# Side-chain swaps in a nanobody against a ferredoxin family protein

The target was a ferredoxin family protein from Pseudomonadota: MTNPNNNHTLSARGNASHFKHPPGFLVPHVNPNRCEGKGPCVDVCPVDVFAMGTLPKDQRSTLTLKGKVKGFVHGWKQVHVVHPEACRACGLCVTACPEKAITLQRGAP

The starting nanobody, numbered sequentially along its chain rather than by an antibody scheme, was: QVQLQESGGGLVQAGGSLRLSCAASGSISGKYKMTWYRQAPGKQREWVATMLSNGNLFYASSVEGRFTLSRDNAKNTVYLQMNSLKPEDTAVYYCNLYQSGRPYWGQGTQVTVSS

This is the structural model for those sequences.
């Protein structure tokens, strides 16, 4: 006998989302002056557009003074857009970012 | 450390069904994202389906309506029920678990759908 409790755990199909845009139509941009590498965007992205990492040393000089201080404090942690072509423009990463570091922009051809 | 074990692959005729399992062991926090990918020979790895830690489900358009994700929290196992299988579903299926800033991968399970 199939356990009816499975409707709450194993057969939970009701939360399925449908993407409105083709891959790559909009892609995320991460503002390095705001991003602290906390990772909610990685957690919520269903198609793994982001990866955790650090800001390379040669890019640290391009930050604002406030951005450099912030980066130093959090160990230069950043998230990187590693698969922009996979983005489905669902907006979950924008909403999830506590630093409001992410915007969606038109993808390059 | 987290280890993933896929199972449930095999050979099936077109129109048939299989259920894949991805069992996670080790240091599981209970708040993880689980994603299925597949890769056919000579092709790039293709995203199939994702269950976010909050239970929200996402499917690739090629499998929507035919594949269903579910989870058994007590076993830390995510299932991929694959119905109405087509020969183009033939691939090695990989699960990926993302937890606490780190991805973990299984070794894959072969699914072969004969015409």
């Amino acid at each position: 006998m199939t356990n009816p409790n499975n409707n709450h755990t194993l057969s939970a199909r009701g939360n399925a989302s449908h993407f409105k845009h083709p891959p790559g139509f909009l892609v995320p941009h991460v503002n390095p002056n705001r991003c602290e590498g906390k990772g909610p965007c990685v957690d919520v992205c269903p198609v793994d557009v982001f990866a955790m990492g650090t800001l390379p040393k040669d890019q640290r000089s391009t930050l604002t003074l406030k951005g450099k201080v912030k980066g130093f404090v959090h160990g230069w942690k950043q998230v990187h857009v590693v698969h922009p072509e996979a983005c489905r423009a669902c907006g979950l990463c924008v909403t999830a970012c506590p630093e409001k570091a992410i915007t969606l922009q038109r993808g390059a051809p | 450390q987290v280890q993933l074990q896929e199972s449930g692959g095999g050979l099936v005729q077109a129109g048939g069904s299989l259920r894949l399992s991805c069992a996670a062991s080790g240091s599981i926090s209970g708040k993880y994202k689980m994603t299925w990918y597949r890769q056919a020979p000579g092709k790039q790895r293709e995203w199939v389906a994702t269950m976010l830690s909050n239970g929200n489900l996402f499917y690739a358009s090629s499998v929507e309506g035919r594949f269903t994700l579910s989870r058994d929290n007590a076993k830390n196992t995510v299932y991929l029920q694959m119905n109405s299988l087509k020969p183009e579903d033939t691939a090695v299926y990989y699960c990926n678990l993302y937890q606490s800033g780190r991805p973990y991968w299984g070794q894959g399970t072969q699914v072969t759908v004969s015409s």

All structures and binding effects here are model predictions, and experiments might show something different.

## 1. K33F + T35R

The starting nanobody served as the first baseline. Its Lys33, in CDR1, formed a salt bridge with the target's Asp48 and hydrogen-bonded to the backbone of Val42 and Cys45. Nearby Thr35 only grazed the target's Pro46 and Asp48.

The variant scored far below the baseline and could not be placed reliably on the target. Phenylalanine offers neither lysine's charge nor its hydrogen bonds, a likely cost, though the long arginine may also have crowded the site.

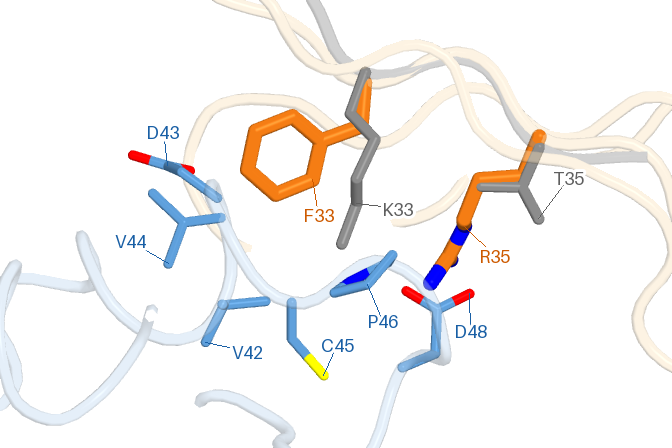
K33F + T35R overlaid on the baseline pose, with old side chains in gray, new ones in orange and target residues Val42 through Asp48 in blue. The close-ups each come from a single predicted structure, whose polar contacts are dashed; the text follows the consensus of the predictions, so the two can differ.

## 2. L52Q + L57E

Both swaps were in CDR2. Leu52 had rested against the target's helical Val44, while Leu57 made a backbone-to-backbone hydrogen bond with the target's Ser17.

This pair fell far below the baseline, with no dependable binding pose. Polar groups are costly to bury without partners, which could apply to either replacement.

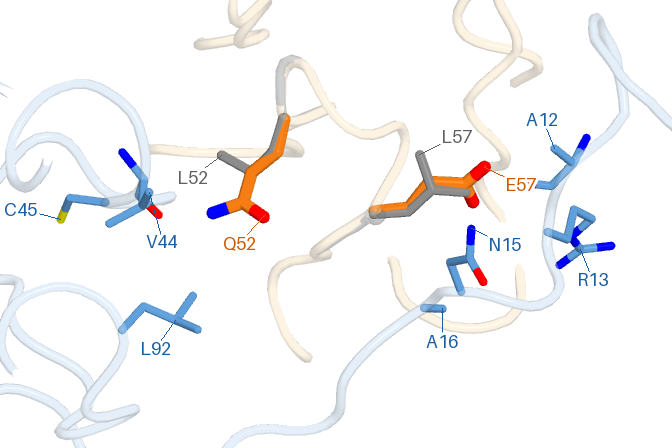
L52Q + L57E overlaid on the baseline pose, near target residues including Asn15, Ala16 and Val44.

## 3. L52Y

Here the binder's Leu52, the neighbor of target Val44, was changed alone to tyrosine.

The score dropped far below the baseline, and the predicted placement became uncertain. Tyrosine is largely hydrophobic, so this site probably cared about size and shape as well.

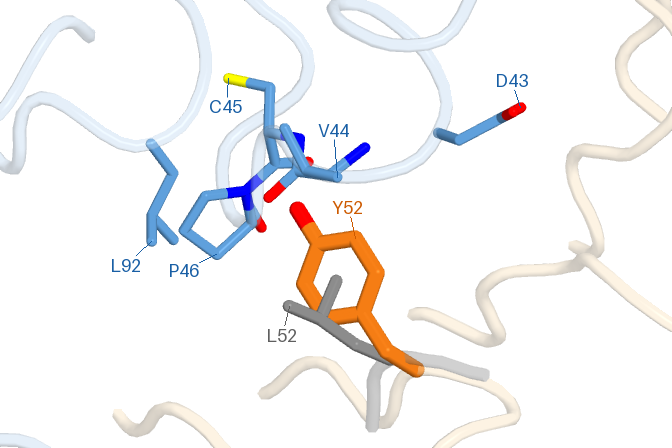
L52Y overlaid on the baseline pose beside the target's Val44, Pro46 and Leu92.

## 4. T50V

Thr50, in CDR2, lay against the target's Pro46 and hydrogen-bonded to its backbone. Valine has nearly the same shape, with a methyl in place of the hydroxyl.

The variant scored far below the baseline and yielded no trustworthy pose. Because the bulk hardly changed, the missing hydrogen bond was the likeliest cause.

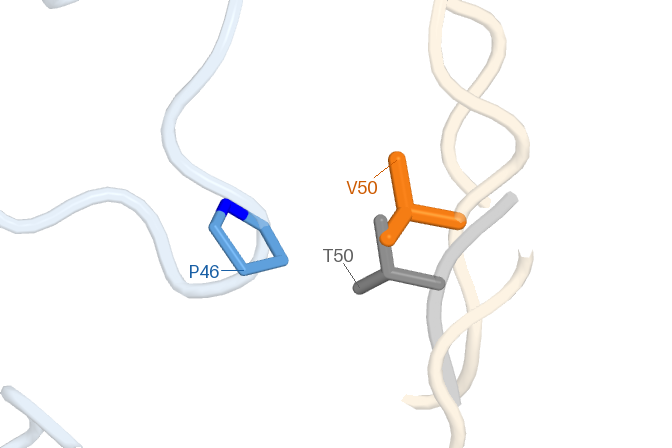
T50V beside the target's Pro46.

## 5. F58I + N96R

The ring of Phe58, in CDR2, touched the target's Ser17, Phe19, Pro46 and Leu92. Asn96, in CDR3, just brushed the target's Asp48.

Together the swaps scored below the baseline, leaving the docking in doubt. Isoleucine may have covered less surface than the ring, but the arginine's share in the result could not be separated out.

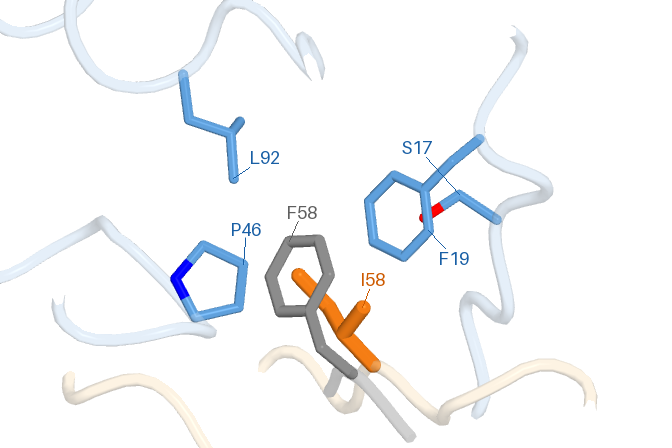
F58I among the target's Ser17, Phe19, Pro46 and Leu92.

## 6. S53N

Ser53, in CDR2, had no persistent contact with the target.

With asparagine there, the variant scored about level with the baseline and was not kept. The new side chain found no lasting partner either, as might be expected of a modest polar swap away from the contact surface.

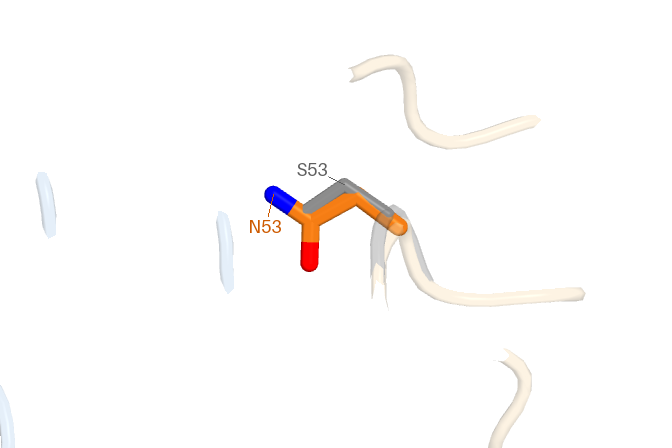
S53N, with no target residue near enough to be drawn.

## 7. T50L + L52M

These swaps replaced the binder's Thr50, hydrogen-bonded to the backbone of target Pro46, and Leu52, which leaned on target Val44.

The result was far below the baseline, without a credible pose. Leucine, like valine earlier, lacks threonine's hydroxyl. That loss might have been enough, so little could be concluded about the methionine.

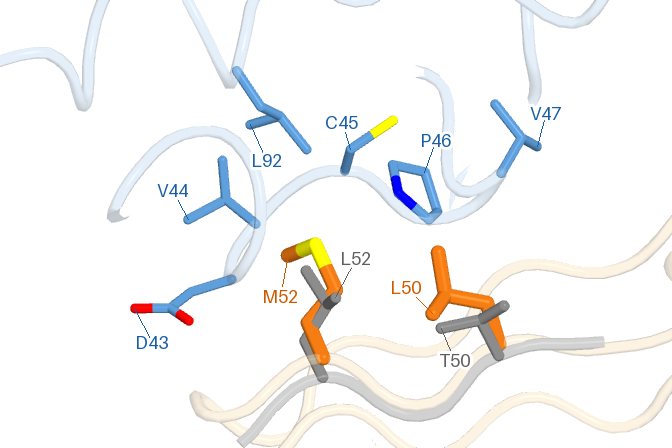
T50L + L52M overlaid on the baseline pose, near the target's Val44, Pro46 and Val47.

## 8. Y98F

Tyr98, in CDR3, sat against the target's helical Val42 and Asp43. This swap removed only its hydroxyl.

The variant came in below the baseline. Phe98 still touched Val42 but no longer Asp43. It may have kept the ring's rigid bulk while giving up a polar tip suited to the acidic surroundings.

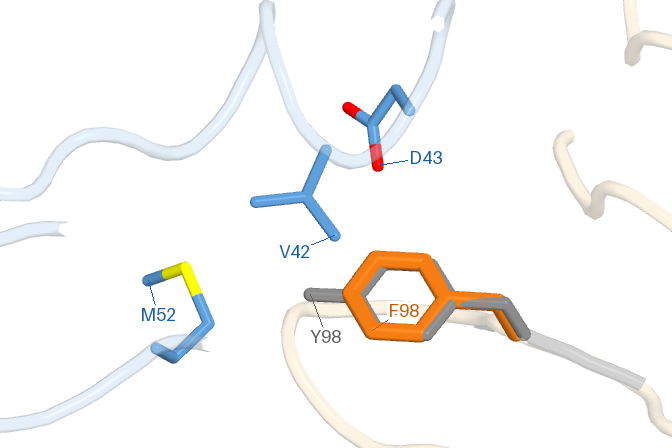
Y98F near the target's Val42, Asp43 and Met52.

## 9. L57I + F58L

The binder's Leu57 had paired its backbone with the target's Ser17, and Phe58 had spanned the target's Ser17, Phe19, Pro46 and Leu92.

Although both replacements were hydrophobic, they scored far below the baseline and left the pose unresolved. Losing the flat ring could explain this, as could isoleucine's branch close to a hydrogen-bonded backbone.

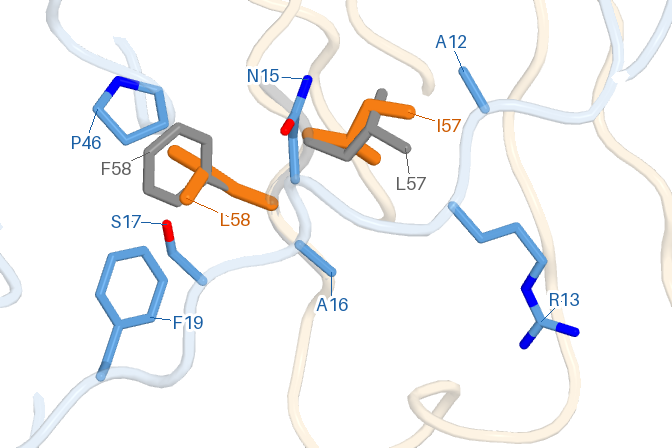
L57I + F58L overlaid on the baseline pose, near the target's Ser17, Phe19 and Pro46.

## 10. M51W + N56V

In CDR2, Met51 had no regular partner on the target, and Asn56 only skimmed the target's Asn15.

This variant scored above the baseline and replaced it, carrying both swaps forward. Trp51 lay against Ala12, Arg13 and Gly14 in the target's N-terminal loop, while Val56 lightly touched Asn15 and Ser17. The binder's Gly55 also gained a backbone-to-backbone hydrogen bond with target Asn15, and Leu52 reached target Pro46. The broad indole may have given the loop a surface to settle on, although this variant alone could not divide the credit.

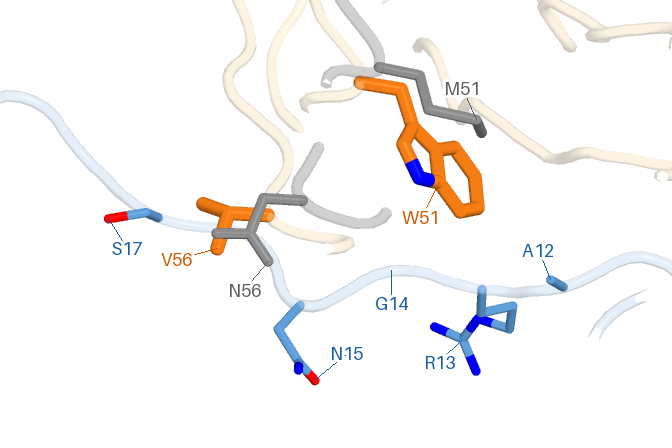
M51W + N56V beside the target's Ala12, Arg13, Gly14, Asn15 and Ser17.

## 11. L52E

The binder's Leu52, now touching both Val44 and Pro46 of the target, became glutamate.

That put the variant far below the new baseline, with no reliable placement. A carboxylate was probably a poor match for this nonpolar patch, especially with the target's acidic Asp43 nearby.

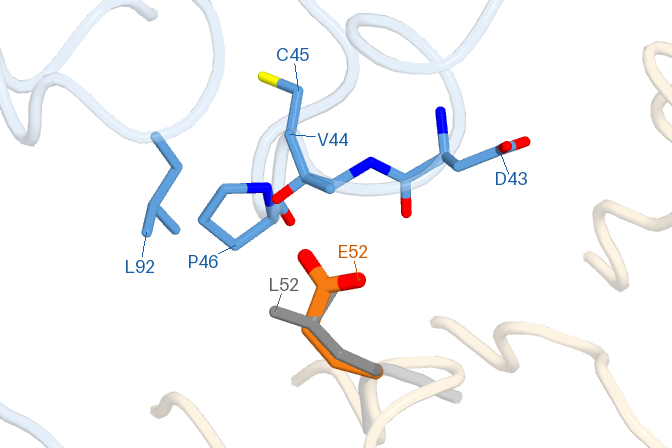
L52E overlaid on the baseline pose, near the target's Asp43, Val44 and Pro46.

## 12. F58I

Isoleucine was tried again at binder position 58, this time alone, replacing the ring that contacted the target's Ser17, Phe19, Pro46 and Leu92.

It scored far below the baseline, and no convincing pose emerged. This isolated the swap as harmful in the predictions and suggested that a branched aliphatic group could not bridge these residues as a flat ring did.

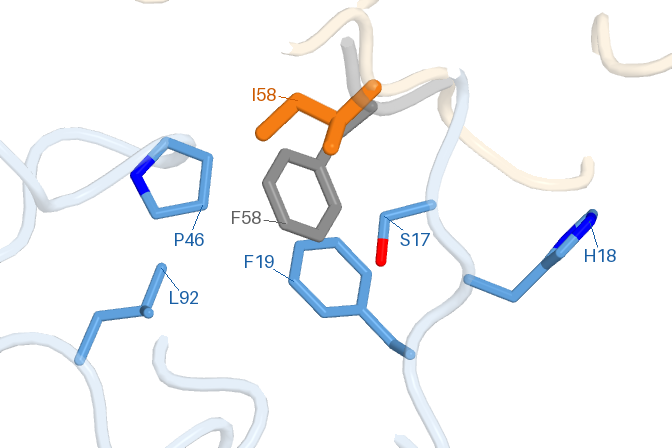
F58I overlaid on the baseline pose among the target's Ser17, His18, Phe19, Pro46 and Leu92.

## 13. L57M

In this baseline, the binder's Leu57 nestled against the target's Gly14 and Asn15, and its backbone hydrogen-bonded to those of Asn15 and Ser17.

Methionine scored below the baseline. The pose moved, and Met57 held no consistent target contact. The binder's Trp51 also lost target Arg13 and Gly14, and Leu52 lost Pro46. Leucine's particular shape seemed to help hold the target loop where the backbones could pair.

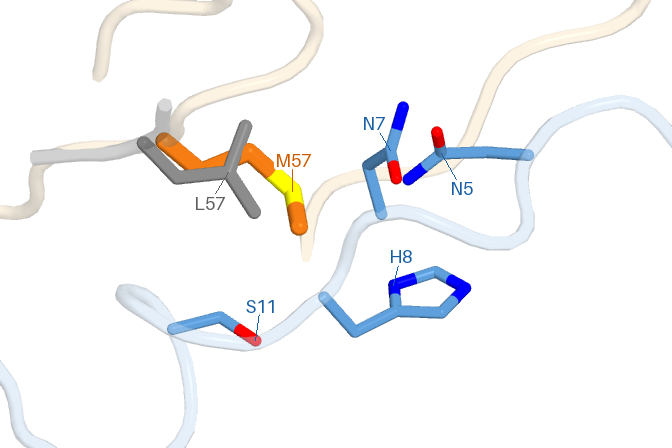
L57M with the earlier binder overlaid on the new pose, near the target's Asn5, Asn7, His8 and Ser11.

## 14. K33Y + G55A

The binder's Lys33 had bonded to the target's Asp48 and to the backbone of Val42 and Cys45. Gly55 had paired its backbone with the target's Asn15.

The combination landed far below the baseline and could not be docked with confidence. As in the first variant, an aromatic ring had displaced a well-connected positive charge. Alanine might also have strained a backbone shape that came easily to glycine.

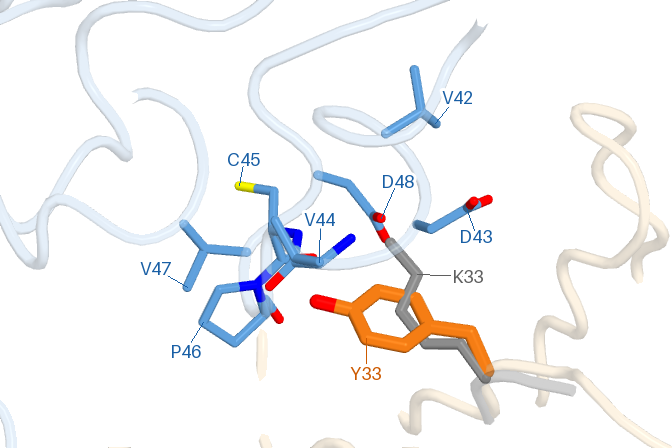
K33Y overlaid on the baseline pose, beside target residues Val42 through Asp48.

## 15. F58Y

This swap added a hydroxyl to the binder's Phe58, the ring lying against the target's Ser17, Phe19, Pro46 and Leu92.

The variant scored above the baseline and took its place. Tyr58 kept Ser17, Phe19 and Pro46, though not Leu92 in this model. Retaining the ring probably explained why tyrosine fitted where isoleucine had not, but no new contact accounted for the gain.

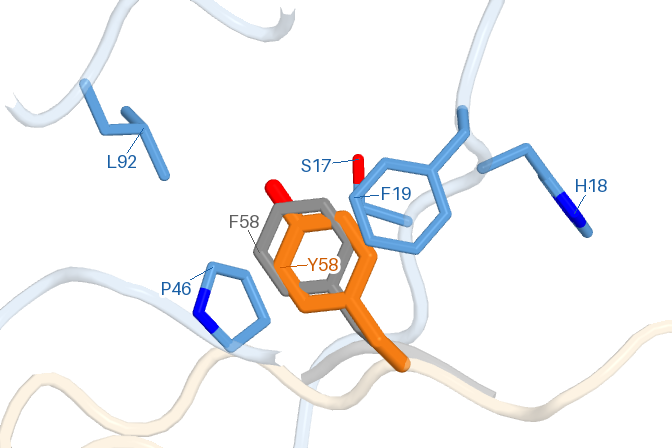
F58Y among the target's Ser17, His18, Phe19, Pro46 and Leu92.

## 16. L57K

Lysine replaced the binder's Leu57, which had touched the target's Gly14 and Asn15 and paired with the backbone of Asn15 and Ser17.

The score sank far below the baseline. In a shifted pose, Lys57 kept only the backbone bond to Ser17. The binder's Trp51 lost target Gly14, and Gly55 lost its bond to Asn15. As with methionine, an unbranched chain apparently failed to support the loop, and the nearby target Arg13 may have disfavored a positive charge.

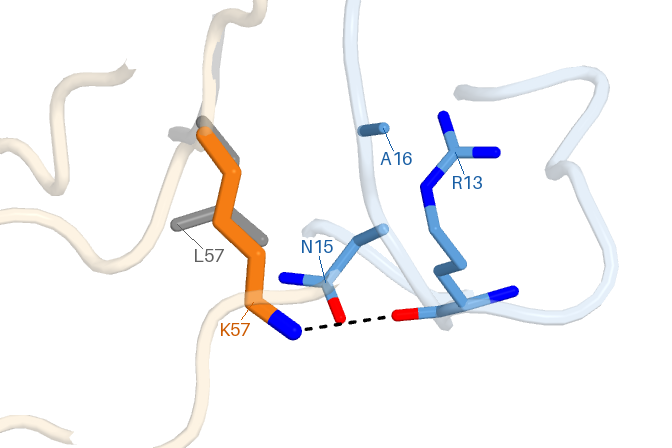
L57K with the earlier binder overlaid on the new pose, near the target's Arg13, Asn15 and Ala16.

## 17. Y98M

By this stage the binder's Tyr98 rested only on the target's Val42. The swap exchanged its ring for methionine's flexible chain.

This scored above the baseline, and Met98 was carried forward. It kept the Val42 contact, while the binder's Ser100 gained a hydrogen bond to target Asp43 involving the backbone. Phenylalanine had also lacked the hydroxyl yet fared worse than tyrosine, so the benefit plausibly came from shedding the rigid ring and letting CDR3 settle against the helix.

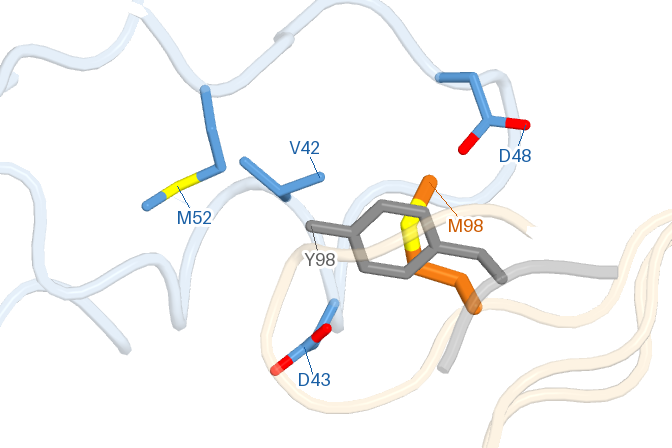
Y98M near the target's Val42, Asp43, Asp48 and Met52.

## 18. V56N

This swap restored the original asparagine at binder position 56, where valine made only glancing contact with the target's Asn15 and Ser17.

The variant roughly tied the baseline, so valine stayed. Asn56 made the same light contacts. The binder's Tyr58 lost its touch on target Leu92, which had reappeared in the baseline. The tie suggested that Trp51 had supplied most of the gain from M51W + N56V.

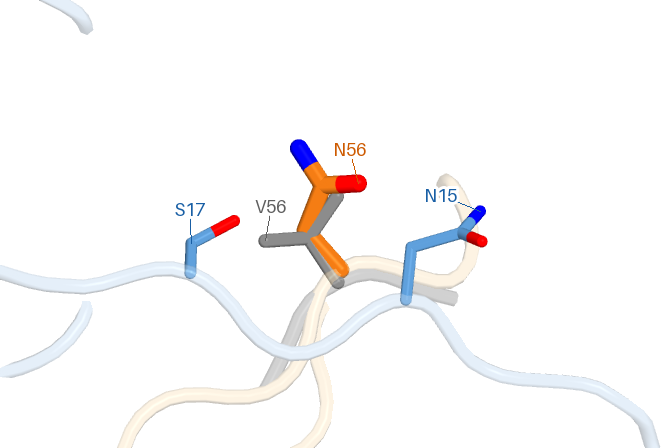
V56N beside the target's Asn15 and Ser17.

## 19. L52R + S100D

The binder's Leu52 had covered the target's Val44 and Pro46, and Ser100, in CDR3, had the backbone-mediated hydrogen bond to target Asp43.

The pair scored far below the baseline and gave no dependable pose. Arginine brought bulk and charge to a nonpolar patch, while aspartate put a negative charge near Asp43. Either could have been responsible.

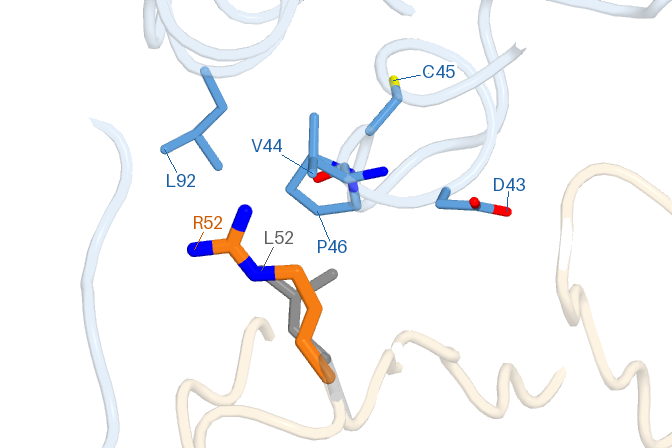
L52R + S100D is represented by its L52R swap, overlaid on the baseline pose near the target's Asp43, Val44 and Pro46.

## The resulting design

The best design overall was variant 17, carrying M51W + N56V + F58Y + Y98M. It scored far above the starting nanobody, and its interface was predicted with confidence.

Its sequence was: QVQLQESGGGLVQAGGSLRLSCAASGSISGKYKMTWYRQAPGKQREWVATWLSNGVLYYASSVEGRFTLSRDNAKNTVYLQMNSLKPEDTAVYYCNLMQSGRPYWGQGTQVTVSS

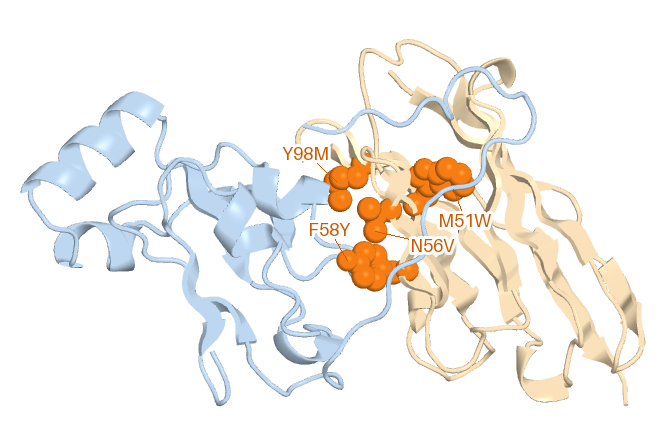
The final complex, with the target in pale blue, the binder in pale orange and side chains that differ from the start as orange spheres.

## What the predictions favored

Around the target's Val42 to Asp48 stretch, the predictions favored precise polar contacts beside compact hydrophobic ones. The binder's Thr50 appeared to need its hydroxyl for the backbone of Pro46. Lys33 supplied a positive charge for Asp48 and hydrogen bonds to the target backbone, though it was only ever replaced alongside another swap. Leucine suited binder position 52, against Val44 and Pro46. At position 98, flexible methionine was preferred beside Val42, with the binder's Ser100 and Gly101 hydrogen-bonding to Asp43.

Along the target's N-terminal loop, the models favored broad rings and backbone pairing. The binder's Trp51 covered Ala12 to Gly14, while Gly55 and Leu57 paired with the backbone around Asn15 and Ser17. Position 58 called for an aromatic ring, preferably tyrosine, to link Ser17 and Phe19 with Pro46 and Leu92.

The binder's framework also contributed, although these positions were never varied: Tyr37 bonded to the target's Asp48, Trp47 met Phe19, Pro46, Val47 and Arg88, Glu64 bonded to His18, and Arg71 paired with the backbone of Ala12. Binder positions 53 and 56 tolerated the swaps tried.

The predictions argued against removing the hydroxyl at binder position 50, placing a charge or a large ring at 52, putting unbranched chains at 57, using aliphatic residues at 58 or choosing phenylalanine at 98. With less certainty, they also disfavored trading Lys33 for an aromatic residue.